The target is Activator of HSP90 ATPase from Nocardiopsis, possibly a single domain of it: MDLNNQVEAVDRTVEVEPTADGEEYAVVLTRDFGVVAEELWRLCTDRERLARWFVPVTGEFEEDGTYQVQDNTAGRILACDPPRSFRVTWEFSGYSELEVRFTVLSGTRGRLRIAHAAPVDEHWAEYGPAATGIGWEQALLGLDRYLETGDPNPGGDTEWEESAAYRDFVMLSGQRWGEAHVAAGGGPAAAEASAARTVAFYTGRET

The starting design is a 78-residue minibinder: SRREELKEKLKAFFKRMREQGLDNFYSEEFEEAFKEFIKELKEELNFTEEDKKILKSILRRFFRNHPPPKYFLELIDE

This is the structural model for those sequences.
């Protein structure tokens, strides 16, 4: 596994915009894959596929349906435009929305875009964009591994989570999210501190 | 297994909190509830350093896209 290639494959954008009630942020990831966009759609919307490369997901996969990610979030399907995009609520410890979009690049390549948006709050102040960003990057790494080898998502194994490879991936990803945070107007010292707190959570360092 | 036991206890705790309308992990009410839960769990199971590692791994799964307040891990490590 080439961790530098995995991190370099992701384009990262942070957006922070005013709303009537305060501010809203979006954490946006884009990655290209060597499969057509319609296949990316099926990989992200077929429950048997999701169970192999991501996490088992149950529910009714239709507009106004509800879904449950195993041992994680639940939410509602807000919009579904096969095979181009879907939008869901992402509700674990507060409200957020997730949009996933699939773009045709060629007859053999597709682009996957994840945009995760939520109100700016105490969580954002503590962790910044790396909180959501590292988690989704880990999912995209798992998808790439699945497409290359058929192996299931390694993030389900304690051995992987204790590995040097995992720690290096989290550190590299966290650094890139700190940079994206600064590019979006975050203070450099605050962005570095929040990224470090996020890395500590994912790696278990700083107990 | 110990991991499954800890996972089920954690799921039950979060379910109880949702049923009580305690959904803000940054509230004093939730922090006190979590502190008491962790204290009771440690006493009931006579927590080892390995148990702390397992529980933190479970938390990383539960919160894979939205880490909890840092006091979660701090209380486990105490």
């Amino acid at each position: 596994m080439d961790l530098n290639n995995q991190v370099e494959a992701v384009d990262r954008t942070v957006e922070v915009e005013p709303t009537a009630d305060g501010e809203e942020y979006a954490v946006v990831l884009t990655r290209d894959f060597g499969v057509v966009a319609e296949e990316l759609w099926r990989l992200c919307t077929d429950r048997e596929r999701l169970a192999r490369w991501f996490v088992p997901v149950t529910g009714e996969f239709e507009e106004d349906g509800t879904y449950q990610v195993q041992d994680n979030t639940a939410g509602r399907i807000l919009a579904c435009d096969p095979p181009r995009s879907f939008r869901v609520t992402w509700e674990f410890s507060g409200y957020s929305e997730l949009e996933v979009r699939f773009t045709v690049l060629s007859g053999t390549r597709g682009r996957l875009r994840i945009a995760h948006a939520a109100p700016v709050d105490e969580h954002w102040a503590e962790y910044g964009p790396a909180a959501t960003g590292i988690g989704w990057e880990q999912a995209l790494l798992g998808l790439d591994r699945y497409l290359e080898t058929g192996d299931p998502n390694p993030g389900g194994d304690t051995e992987w989570e204790e590995s040097a490879a995992y720690r290096d991936f989290v550190m590299l990803s966290g650094q890139r999210w700190g940079e994206a945070h600064v590019a979006a107007g975050g203070g450099p010292a605050a962005a570095e501190a929040s990224a470090a707190r996020t890395v500590a959570f994912y790696t278990g360092r700083e107990t | 297994s110990r991991r499954e036991e800890l996972k089920e206890k954690l799921k039950a705790f979060f379910k109880r909190m949702r049923e009580q309308g305690l959904d803000n992990f940054y509230s004093e009410e939730f922090e006190e509830a979590f502190k008491e839960f962790i204290k009771e769990l440690k006493e009931e199971l006579n927590f080892t350093e390995e148990d702390k590692k397992i529980l933190k791994s479970i938390l990383r799964r539960f919160f894979r896209n939205h880490p909890p307040p840092k006091y979660f891990l701090e209380l486990i490590d105490e």

The binder's loop from F63 to P68 lies across an aromatic-rich site that includes target F92, H123, Y127, W136, F201 and Y202. Around it, binder K7 and K11 pair with target D71, binder Y26 reaches target E126, and binder R60 rests on target F201 and Y202. Structures are computed, and each swap's effect is inferred from the predicted interface rather than measured. Each design is compared with the template, the best design so far.

R60→W, in the binder's third helix, comes out behind in the prediction. Arginine hydrogen-bonds to the backbone of target F201 and Y202. Tryptophan covers more surface, reaching target E161, Y166 and R205, but keeps only the F201 bond. Binder K53 and S57 also lose their polar links to target E162 and E161, which may outweigh the added packing.

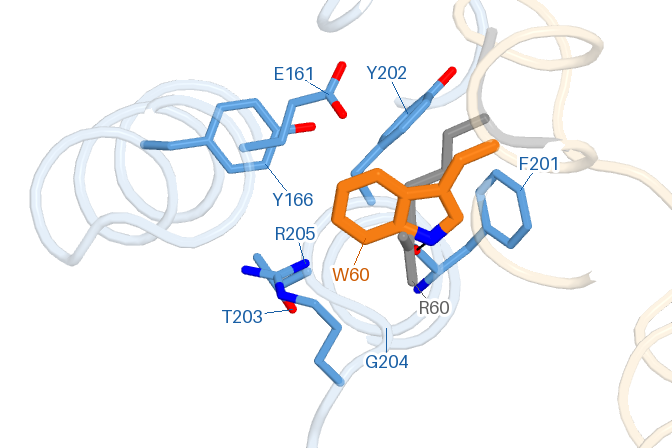
R60→W near target E161, Y166, F201 and Y202, with the old side chain gray, the new one orange and target residues blue. These views use one predicted model apiece and draw its polar contacts as dashes; the text goes by what most predictions agree on, which may be fewer bonds.

Y26→W, in a binder loop, is predicted to be harmless. Either ring lies against target E122 and H123, while tyrosine's hydrogen bond to target E126 disappears, suggesting that this bond is dispensable. The template keeps tyrosine.

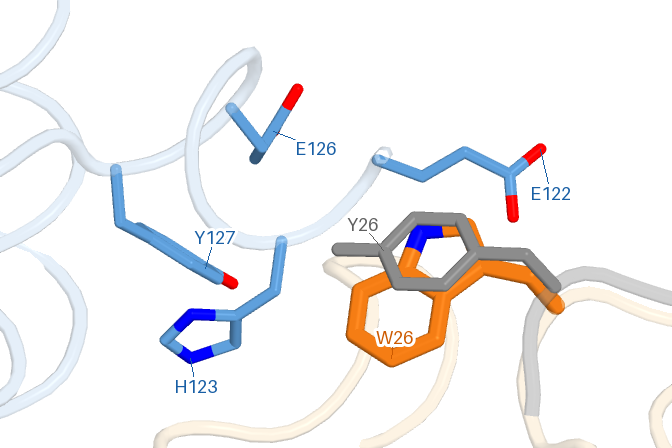
Y26→W beside target E122, H123 and E126.

P67→T, in the central loop, is predicted to boost binding. Threonine preserves proline's contacts with target Y127, A131, F201 and Y202 and its backbone hydrogen bond to target H123. Its hydroxyl adds another bond to H123, a plausible source of the gain at little extra bulk. This design becomes the template.

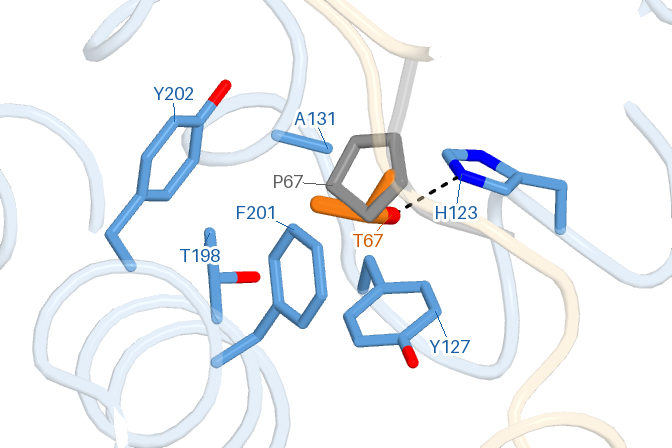
P67→T among target H123, Y127, A131, F201 and Y202.

With R60→K, the design is expected to be a weaker binder. Lysine retains the charge and still leans on target F201 and Y202, but its hydrogen bond moves from the backbone of F201 to that of Y202. Since tryptophan also falls behind, arginine's flat, charged, hydrogen-bonding tip seems to suit this helix end particularly well. R60 stays.

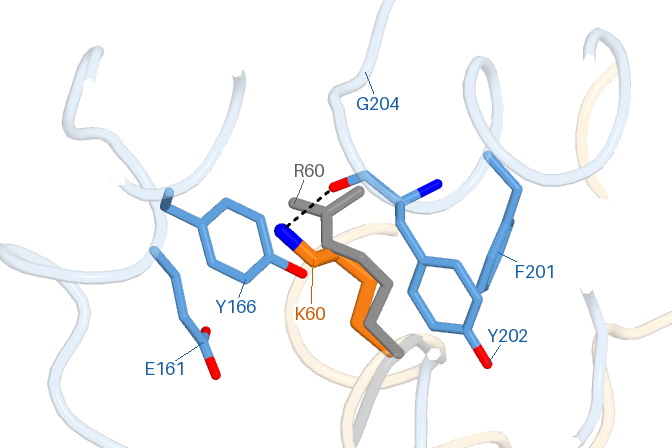
R60→K next to target F201, Y202 and G204.

F63→Y, at the start of the central loop, comes out level in the prediction. The ring remains on target F92 and now reaches target S93 too. There appears to be room for a hydroxyl but no reward for it, and the template is unchanged.

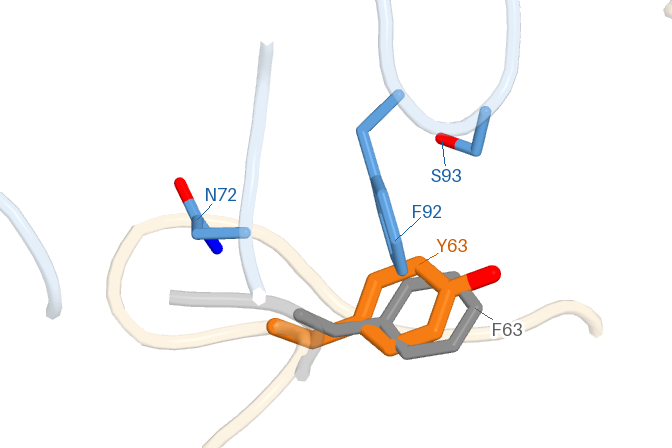
F63→Y near target N72, F92 and S93.

H66→Y comes out ahead in the prediction. In this loop position, histidine touches target H123 and bonds through its backbone to target Y202. Tyrosine spans target F92, S93 and H123, hydrogen-bonds to S93, and makes a main-chain bond with target A131 instead. The longer ring with its polar tip probably bridges the site better. Binder D23 also gains a main-chain bond with target G94. Y66 joins T67 in the template.

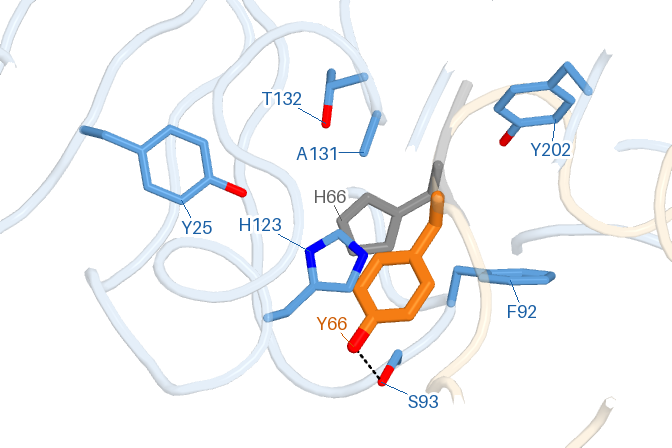
H66→Y among target F92, S93, H123 and A131.

K70→S, in the binder's fourth helix, is predicted to be harmful. Lysine only grazes target E126 and Y127, whereas serine bonds to E126 through both backbone and side chain. Meanwhile binder T67 gains a bond to target H123 but loses its bonds to target Y202, so the cost may lie in the neighbouring loop. The swap is dropped.

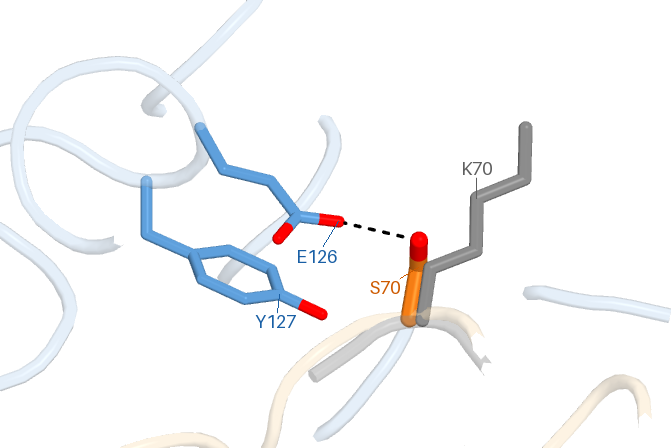
K70→S beside target E126 and Y127.

R64→N, in the central loop, is predicted to diminish binding. Arginine forms a salt bridge with target E161 and a backbone hydrogen bond to target Y202; the shorter, neutral asparagine keeps neither. Next door, binder N65 loses its hold on target T132 and W136, which suggests that this stretch of loop loosens. The template retains R64.

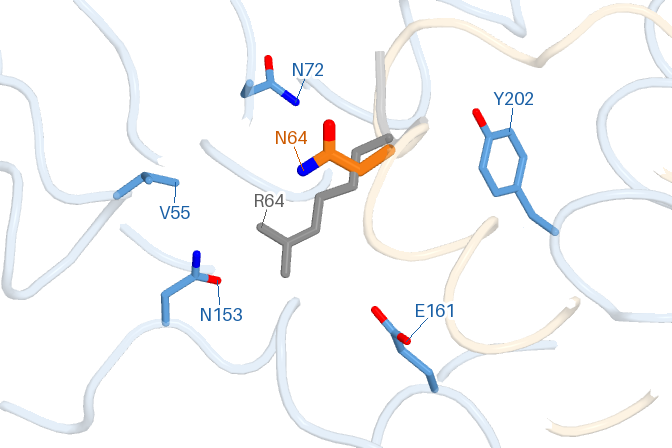
R64→N near target N72, E161 and Y202.

N65→F is expected to give a stronger binder. Asparagine sits against target G135 and W136, with its backbone bonded to target T132. Phenylalanine keeps all of this and extends to target F54 and W90. The likely explanation is that a nonpolar ring fills an aromatic pocket that the small amide leaves partly empty. F65 is carried forward with Y66 and T67.

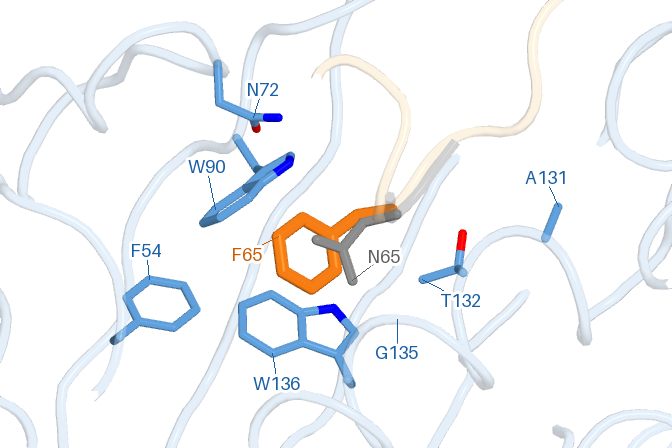
N65→F among target F54, W90, G135 and W136.

K11→R, in the binder's first helix, leaves predicted binding about the same. Both residues form a salt bridge with target D71, so either positive side chain seems adequate. Binder K7 loses its own bridge to that aspartate, while binder R18 gains a bond to the backbone of target N72. Lysine remains.

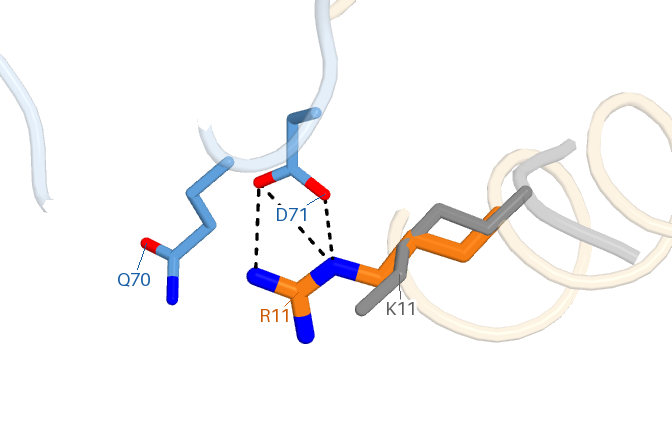
K11→R beside target Q70 and D71.

K70→S, now on the template containing F65, is predicted to be harmless. Serine keeps lysine's backbone bond to target E126 and adds bonds to target E126 and Y127. This time binder T67 loses nothing, which may explain the milder result. The added bonds bring no net benefit in either setting, and K70 stays.

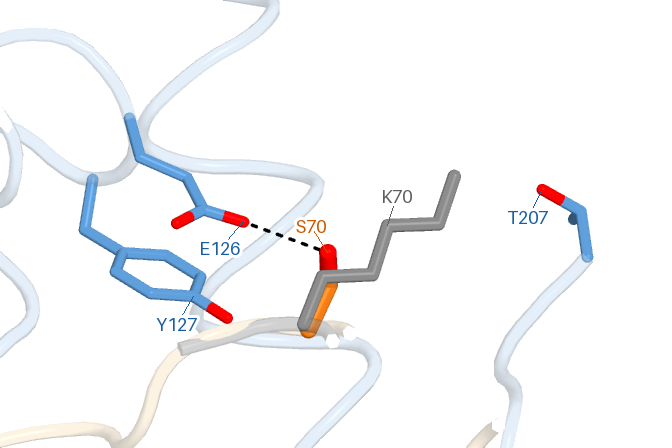
K70→S near target E126, Y127 and T207.

P68→V, at the end of the central loop, comes out far behind in the prediction. Like proline, valine touches target F201 and bonds through its backbone to target Y127, so these contacts do not explain the drop. Proline's ring may hold the loop in shape: with valine, backbone bonds rearrange along the loop, and binder R60 loses its bond to target F201. Proline is kept.

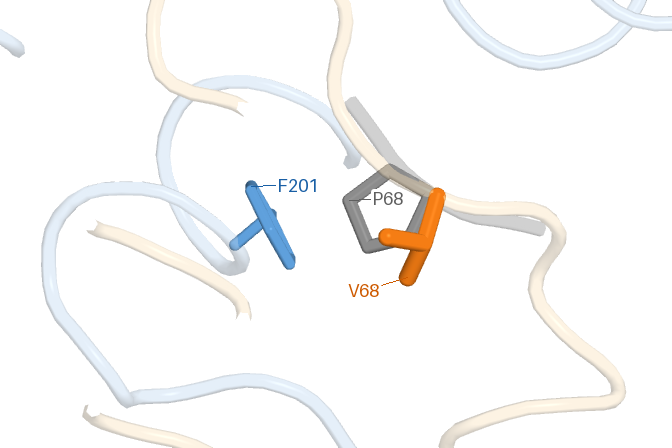
P68→V against target F201.

E5→Q makes no appreciable difference to the prediction. This position in the binder's first helix has no lasting contact with the target as either residue, so its charge probably matters little to the interface. The swap is not adopted.

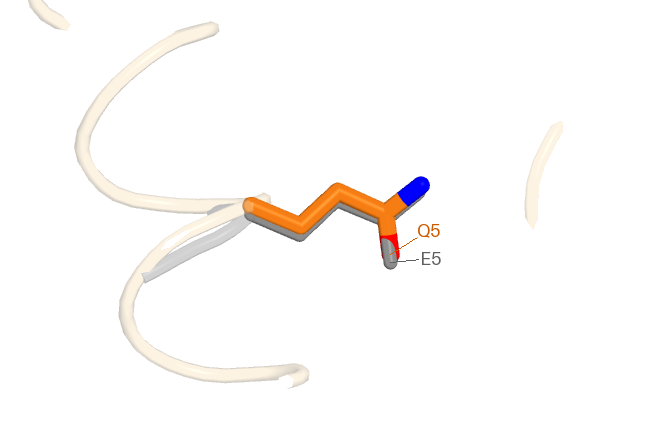
E5→Q, with no target residue close enough to be drawn.

D23→T, in the binder loop that carries Y26, is predicted to be neutral. A main-chain bond with target G94 gives way to one from the binder's backbone to target S93, apparently an even trade. The template keeps aspartate.

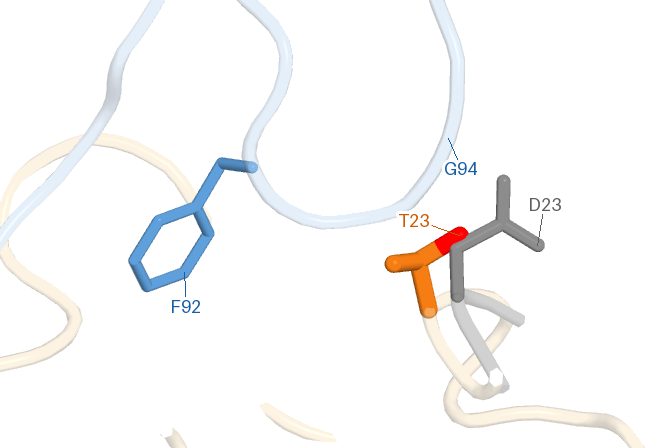
D23→T near target F92 and G94.

Y66→H, which restores the starting residue, is predicted to diminish binding sharply. Histidine merely brushes target A131 and T132, giving up tyrosine's packing against target F92, S93 and H123 and its hydrogen bonds. The bond between binder D23 and target G94, which arrives with tyrosine, also leaves with it. This supports the idea that Y66 bridges the site, and it stays.

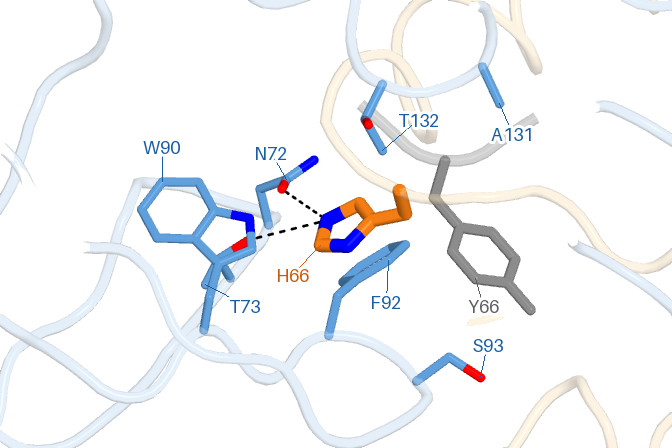
Y66→H among target F92, S93, A131 and T132.

L59→M, in the binder's third helix, comes out even with the template in the prediction. Both side chains only skim target F201. A new salt bridge between binder K56 and target E206 brings no evident advantage, and leucine is retained.

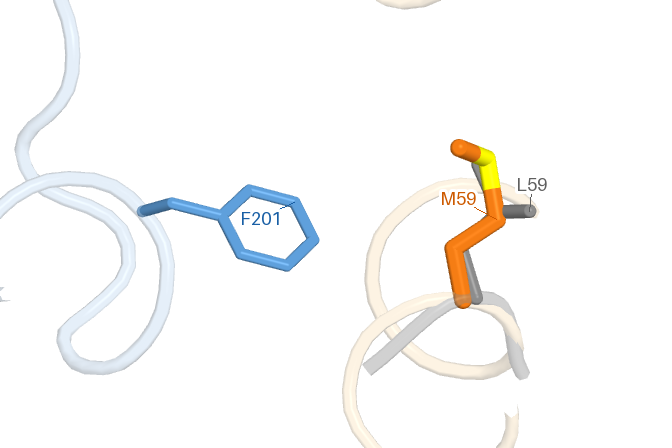
L59→M near target F201.

With T67→F, the design is expected to be a much weaker binder. The ring adds packing against target H123 and T198 but cannot make threonine's side-chain hydrogen bond to target Y202. Binder D23, F63 and F65 lose their backbone bonds to target G94, Y202 and T132, respectively, suggesting that the bulk pushes the binder out of position. Threonine stays.

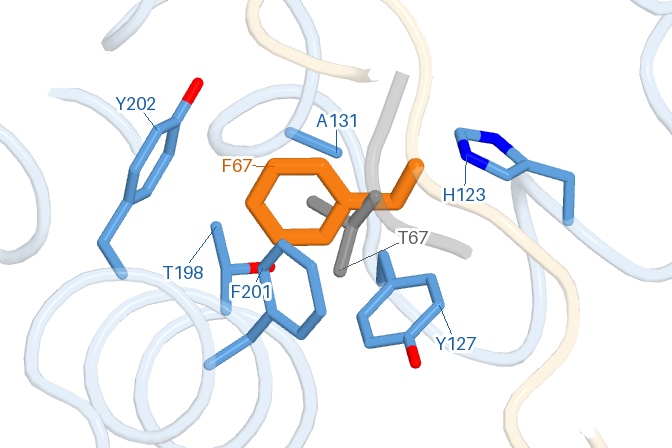
T67→F among target H123, Y127, T198, F201 and Y202.

The best design overall carries N65→F/H66→Y/P67→T and comes out far ahead of the start, with a confidently predicted interface: SRREELKEKLKAFFKRMREQGLDNFYSEEFEEAFKEFIKELKEELNFTEEDKKILKSILRRFFRFYTPPKYFLELIDE

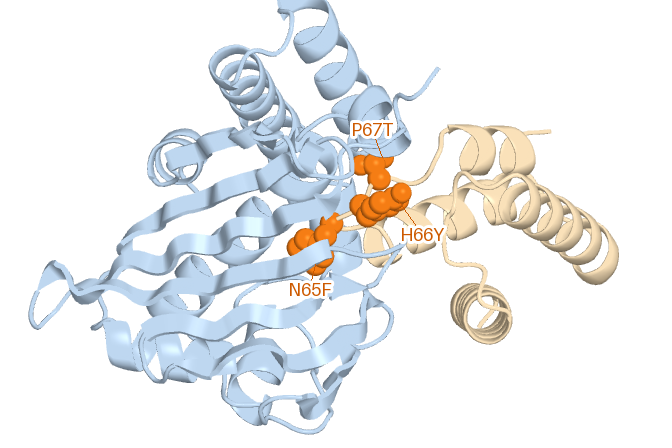
The final complex, with the target pale blue, the binder pale orange and the side chains changed by N65→F/H66→Y/P67→T as orange spheres.

For this target, the predictions favor a loop that matches each side chain to its niche while preserving its backbone hydrogen bonds. Binder position 65 does best with a nonpolar ring against target F54, W90 and W136, and 66 with a tyrosine spanning target F92, S93 and H123. Position 67 suits a small hydroxyl-bearing residue near target H123 and Y202, and 68 a proline on target F201. Arginine is preferred at binder position 60, by the backbone of target F201, and at 64, near target E161.

The predictions argue against a bulky ring at binder position 67, histidine at 66, valine at 68, and the replacements tried for either arginine. The modest swaps at 5, 11, 23, 26, 59 and 63 are tolerated without benefit, while serine at 70 is neutral at best. Extra contacts at one residue appear to help only when the rest of the loop stays seated.